# Changing a minibinder against a bacterial oxidoreductase

The target was an oxidoreductase from a Gammaproteobacteria bacterium, possibly a single domain of the protein. Its binding site combined a helical surface with neighboring loops, including a stretch near the N-terminus.

Target sequence: MADQPRLRKPDTRTALAELLSQMRATFPLDAPDSRLCNLDCNGCSKKLLEFLEMQIEDWERRLGEGETPTFGDLEKLGRMARKIHRALVRNGVLSPDRNPEARS

Starting minibinder, 86 residues: QSFFEEQFEYIIYSILKKALGGDDEYLSKQDLKDLLKFARSFLPIMQSQIRTARAKGNSERLRRARRFARVAQAAADAAEKLLEQA

Backbone model:
């Protein structure tokens, strides 16, 4: 084989920072309980949002300390965020517009 | 397919496309292993999007998912080939 493929190391820090930014823009992390309870009185959406915010804050801290995320870290965080997003849409907390605060 | 899911897929695609960019840097053996695993984990997601887009007749999403799958497959193939030759 004469052809040798070439690969370059991508910047996973920038990619994770972009993912975190999109998550903060999408999820209603500061929604009051009264908005969530009208849509999901069992509190499932509140717990999901609390868990998600903990993950965001943890990664923001780790990036600020200079940590370089692995490809696995990106994939896991993104998969978790997608699952939570689908759950919140199913629960009526999110719409495709991602701005539930406009209702209050 | 929500706007957020599209943004996440685009982020992953961009990582893989940048890795395929054909530039002055080469990945270490450990980086190749990590990239191969990453690309292989993304492929089933895009293959599922292809099936869904085909079933719904959404030609725009089908083209997008196929492009993302091709990039992920190319990155996996390149990483695998380089690991065999290292």
């Amino acid at each position: 084989m004469a052809d040798q493929p070439r690969l370059r190391k991508p910047d996973t820090r920038t990619a994770l920072a972009e993912l975190l930014s999109q998550m903060r823009a999408t999820f209603p992390l500061d929604a009051p309980d009264s908005r969530l309870c009208n849509l999901d009185c069992n509190g499932c959406s509140k717990k999901l949002l609390e868990f998600l915010e903990m993950q965001i804050e943890d990664w923001e801290r780790r990036l600020g300390e200079g940590e370089t995320p692995t490809f696995g870290d990106l994939e896991k965080l993104g998969r978790m965020a997608r699952k939570i997003h689908r759950a919140l849409v199913r629960n009526g907390v999110l719409s495709p517009d991602r701005n539930p605060e406009a209702r209050s | 397919q929500s706007f957020f899911e599209e943004q996440f897929e685009y982020i992953i695609y961009s990582i893989l496309k940048k890795a395929l960019g054909g530039d002055d840097e080469y990945l270490s053996k450990q980086d190749l292993k990590d990239l191969l695993k990453f690309a292989r984990s993304f492929l089933p997601i895009m293959q599922s999007q292809i099936r869904t887009a085909r079933a719904k007749g959404n030609s725009e999403r089908l083209r997008r998912a196929r492009r993302f799958a091709r990039v992920a497959q190319a990155a996996a193939d390149a990483a695998e080939k380089l690991l065999e030759q290292a």

All structures and outcomes here came from computation, not from measurements of binding. Each mutant was made from, and compared with, the best design so far, called the current lead.

## 1. F8E

F8E was predicted to diminish binding greatly, and the change was dropped. Binder F8 had rested against target G78 and R82, whereas the mutant could not be placed reliably. Despite the nearby arginine, glutamate was probably a poor substitute for a nonpolar side chain covering the helix surface.

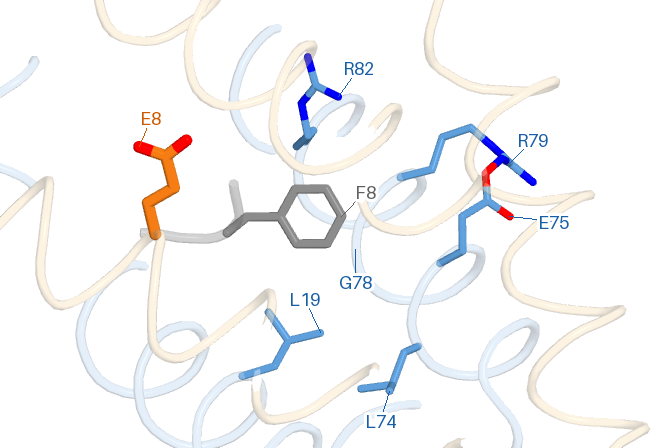
F8E laid onto the earlier pose near target L19, G78 and R82, with the old side chain gray, the new one orange and target residues blue. Here and below, any dashes link polar atoms that lie close in one sampled model; only those that persist from model to model count as bonds in the text.

## 2. L35W

L35W was far inferior by the score and was discarded. Binder L35, in the second helix, had contacted target L7 and F71. With tryptophan, no dependable complex emerged, suggesting that the indole was too bulky for this hydrophobic junction.

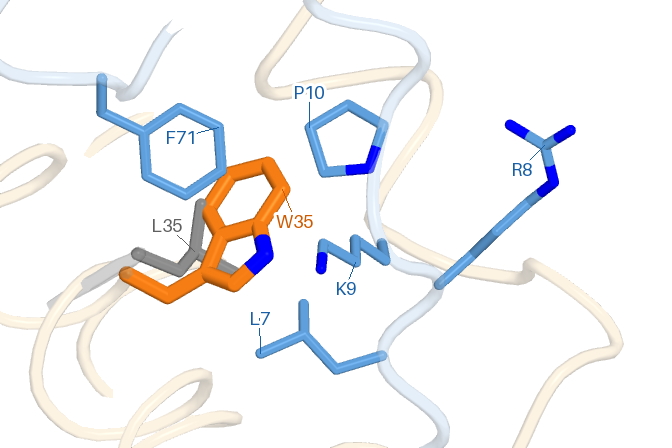
L35W beside target L7, P10 and F71.

## 3. D23P

With D23P the modelled interaction got stronger, and this mutant became the current lead. The binder's loop aspartate had grazed target R6; proline only brushed L7 and R8. Elsewhere, binder F38 gained contact with target L74. Such light contacts explained little, although proline may have stiffened the loop in a useful shape.

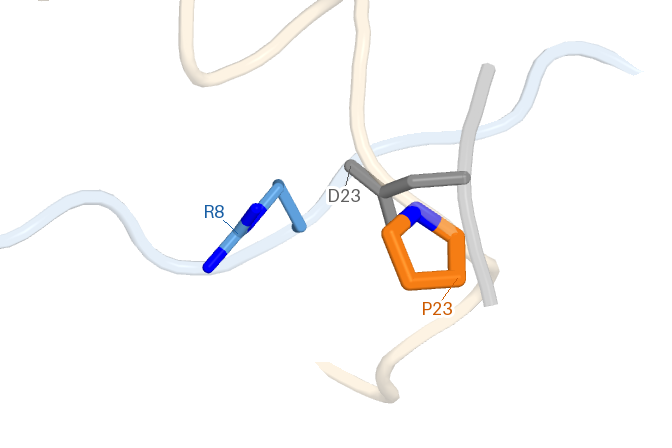
D23P near target R8.

## 4. I11F

I11F was computed to be unfavorable and was not kept. In the binder's first helix, I11 had lain against target E18 and L19. Phenylalanine retained L19 but traded E18 for A15. A rigid ring may have fitted this surface less well than a branched aliphatic chain.

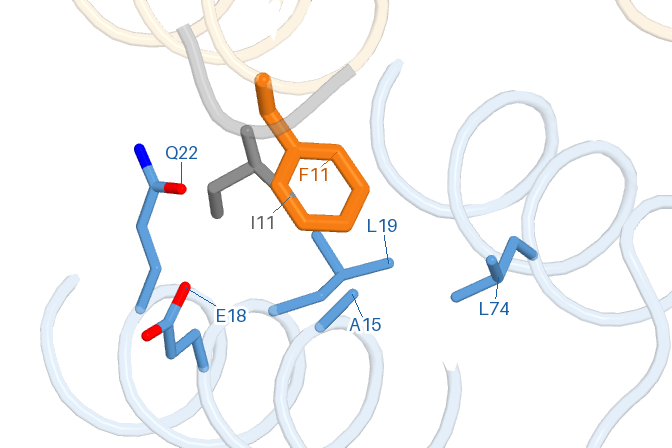
I11F among target A15, E18 and L19.

## 5. I11L

I11L was predicted to be harmless but offered no clear gain, so isoleucine stayed. Leucine preserved the contacts with target E18 and L19 and added A15, while binder Q7 lost touch with target Q22. The two similarly sized side chains appeared interchangeable here.

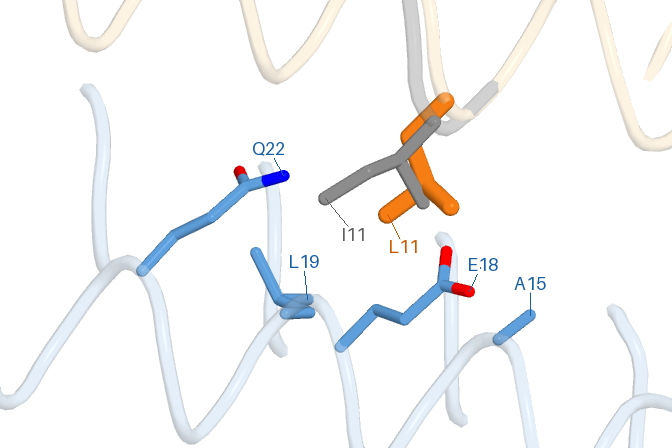
I11L beside target A15, E18, L19 and Q22.

## 6. A19E

A19E made the modelled interaction much weaker and was rejected. Binder A19 had touched target P10 and formed a backbone-to-backbone hydrogen bond with R8. Glutamate kept the P10 contact but lost that bond, and neighboring contacts rearranged. A longer side chain probably kept the backbones from approaching closely.

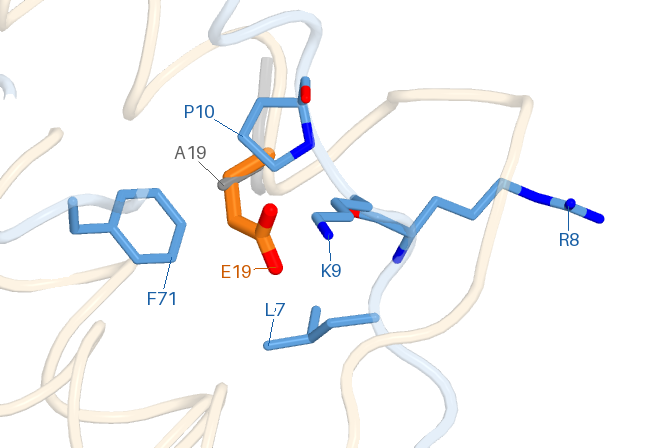
A19E near target R8, K9 and P10.

## 7. F4L and I15H

Together, F4L and I15H were predicted to be very harmful, and neither was retained. Leucine at binder position 4 kept target T26, F27, A81 and H85 but lost the ring's contacts with Q22, M23 and R82. Histidine at position 15 left target P10 and T12 for T14 and a hydrogen bond to E18, still touching A15. Reduced nonpolar packing at either position could have been responsible.

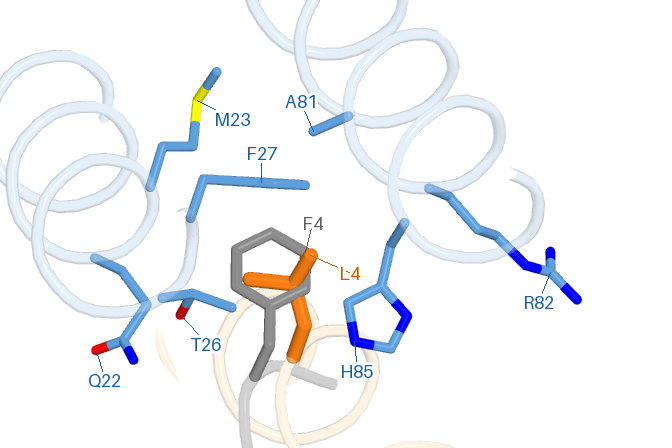
F4L among target M23, T26, F27, A81 and H85.

## 8. I15M and L27M

The pair I15M and L27M was predicted to boost binding, and both entered the current lead. Binder M15 kept isoleucine's contacts with target P10, T12 and A15 and also reached D11, F71 and L74. In the binder's loop, M27 retained target L7 and K9 while exchanging R8 for P10. Flexible methionines may have filled the space between the target's loop and helices more fully, but neither could be credited alone.

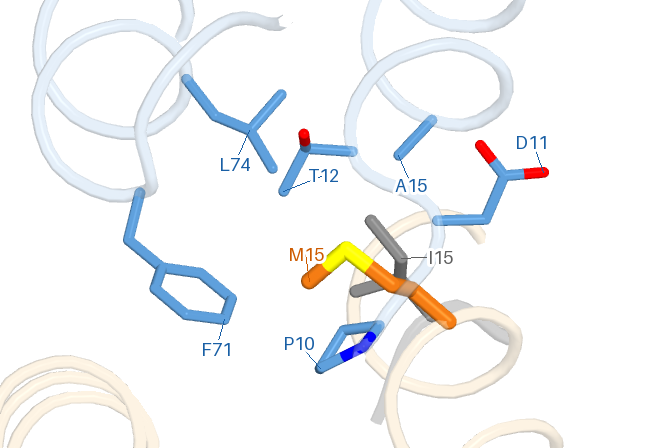
I15M among target P10, T12, A15, F71 and L74.

## 9. A79E

A79E was computed to be highly unfavorable and was set aside. Binder A79, in the third helix, had made only glancing contact with target L7, yet the mutant gave no trustworthy binding arrangement. That contact hardly explained the result; a larger, charged residue may have crowded L7 or disturbed the binder's own fold.

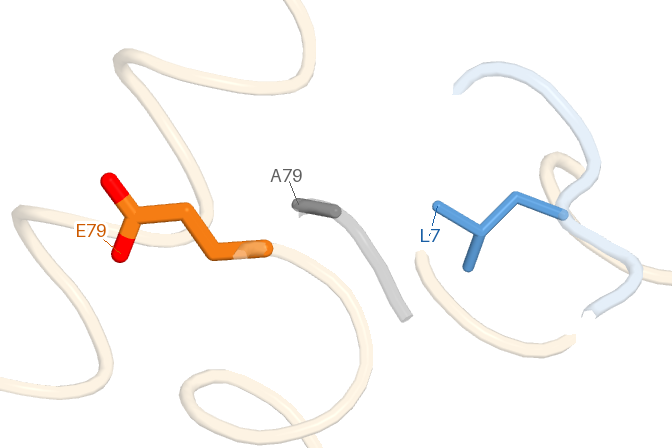
A79E laid onto the earlier pose near target L7.

## 10. F8I

F8I was superior by the score and became the current lead. Isoleucine kept the ring's contacts with target L19 and R82 but gave up G78. Farther away, binder E25 gained a hydrogen bond to the backbone of target K9, while several other contacts disappeared. A smaller side chain that remained hydrophobic, unlike the earlier glutamate, may have let the binder settle better.

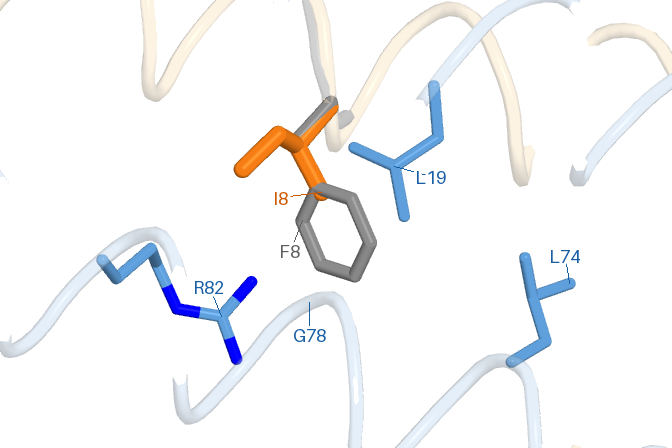
F8I beside target L19, G78 and R82.

## 11. F38H

Under F38H the modelled interaction got weaker, so phenylalanine stayed. Like F38, the binder's histidine touched target F71 and E75, and it added a hydrogen bond to E75. However, binder E25 lost its hydrogen bonds to the backbone of target L7 and K9. The new bond apparently did not compensate for those losses or for a more polar ring beside F71.

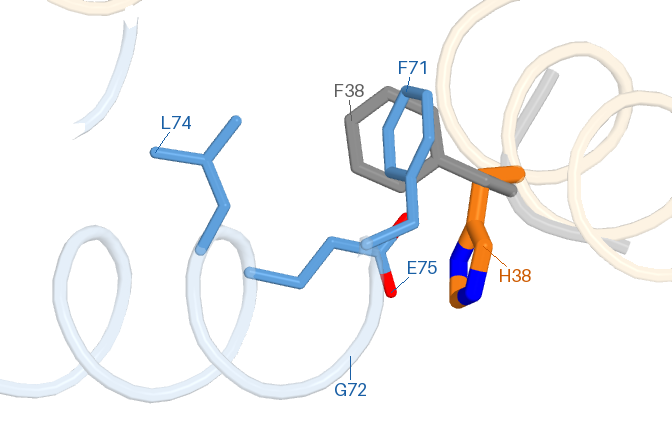
F38H beside target F71 and E75.

## 12. K18E

K18E left predicted binding essentially unchanged and was not adopted. Binder K18 had only skimmed target R8. Glutamate formed a salt bridge with R8, touched P10 and hydrogen-bonded to the D11 backbone. Meanwhile, binder D24 and E25 lost their hydrogen bonds to the backbone of target L7, which may have cancelled the benefit of pairing opposite charges.

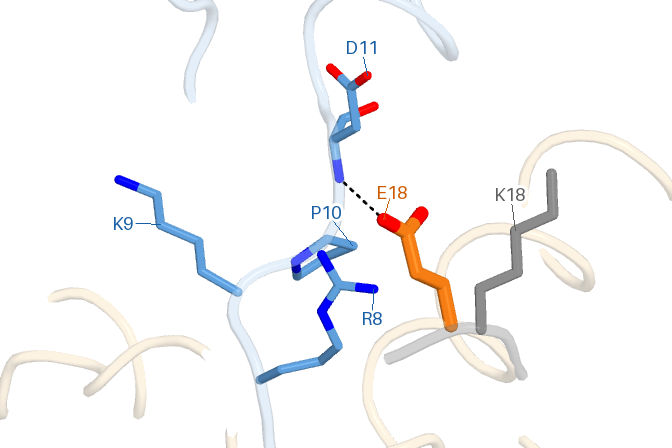
K18E near target R8, P10 and D11.

## 13. K81I

K81I was predicted to diminish binding sharply and was abandoned. Both lysine and isoleucine at this third-helix position touched target P5, so the local contact did not explain the drop. Binder D24 and E25 lost their bonds to target L7, but they had also done so with the neutral K18E.

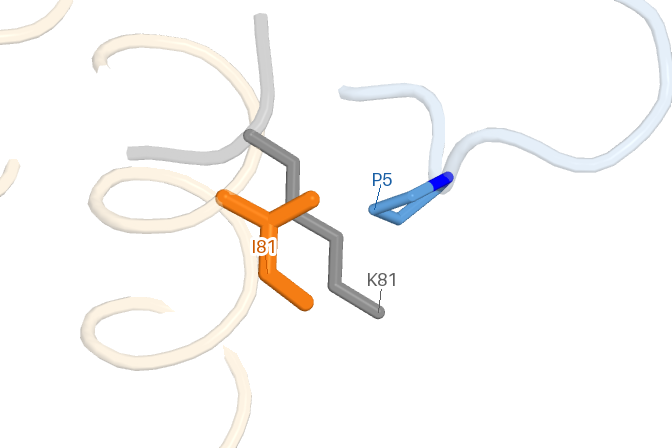
K81I beside target P5.

## 14. F4N

F4N was far inferior by the score, and the current lead stood. Binder F4 had nestled among target Q22, M23, T26, F27, A81 and H85; asparagine touched only N99. The binder shifted, bringing its F3 against target T26 and F27. A small polar side chain seemed unable to anchor the helix in this largely hydrophobic pocket.

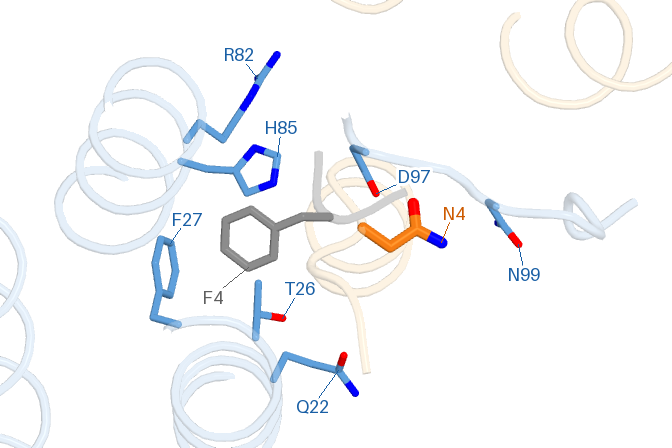
F4N with target T26, F27, H85 and N99.

## 15. A19Y and P23A

Combining A19Y with P23A made the modelled interaction much weaker, and both were dropped. Binder Y19 still touched target P10 but, like glutamate before it, lost the backbone hydrogen bond to R8. Binder A23 only grazed target R8, where proline had also brushed R6 and L7. Crowding at position 19 was a plausible cause, though removing the proline could have contributed.

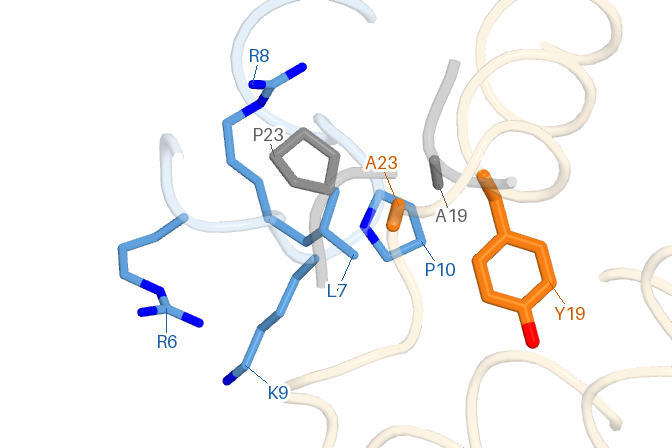
A19Y and P23A along target R6 through P10.

## 16. F4Y

F4Y was predicted to be very harmful and was not carried forward. Tyrosine preserved most of binder F4's contacts but lost target M23, and binder D24 and E25 lost hydrogen bonds to the backbone of target L7 and K9, respectively. The pocket may have lacked room or a suitable partner for the added hydroxyl.

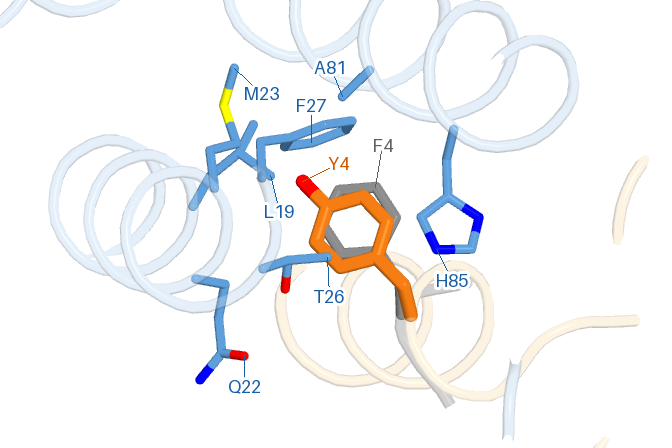
F4Y among target M23, T26, F27, A81 and H85.

## 17. F3E and M15L

F3E with M15L was computed to be about neutral, so neither change was kept. Binder F3 had touched target R98 and N99, whereas glutamate found no consistent partner. Binder L15 retained target P10, T12, A15 and F71 but lost D11 and L74. The lost contacts appeared dispensable, unless the two changes offset each other.

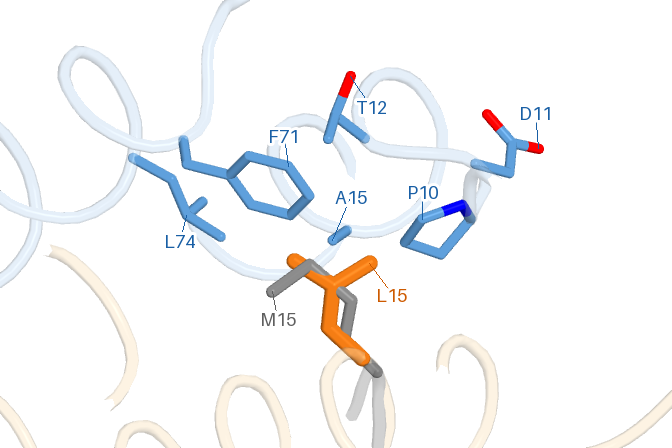
M15L among target P10, A15, F71 and L74.

## What the predictions favored

The best design was the tenth mutant, carrying F8I, I15M, D23P and L27M. It was far superior to the start by the score, and its interface was predicted with confidence.

Final sequence: QSFFEEQIEYIIYSMLKKALGGPDEYMSKQDLKDLLKFARSFLPIMQSQIRTARAKGNSERLRRARRFARVAQAAADAAEKLLEQA

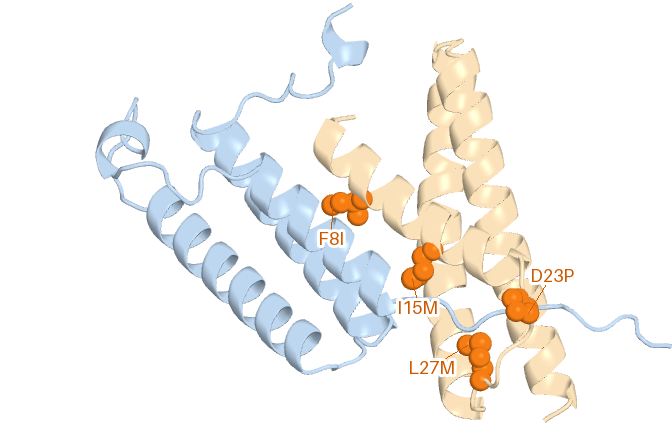
The final complex, with the target pale blue, the binder pale orange and side chains that differ from the start as orange spheres.

The predictions favored a first helix presenting well-fitted nonpolar side chains. Binder position 4 called for phenylalanine in the pocket around target M23, F27 and H85. Isoleucine suited position 8 and isoleucine or leucine position 11, both beside target L19. Methionine, or probably leucine, suited position 15 between target P10 and F71.

Along the target's N-terminal loop, the models favored a small residue at binder position 19, preserving the backbone bond to target R8, and proline at 23. Binder M27 also lay against this loop, though its separate contribution was unknown. Binder L35 and F38 covered target F71, and the third helix did better with A79 and K81 left in place.

The changes to avoid, by these predictions, were polar groups at binder positions 4, 8 and 38, extra bulk at 11, 19 and 35, glutamate at 79 and isoleucine at 81. An added hydrogen bond or salt bridge did not by itself ensure stronger predicted binding.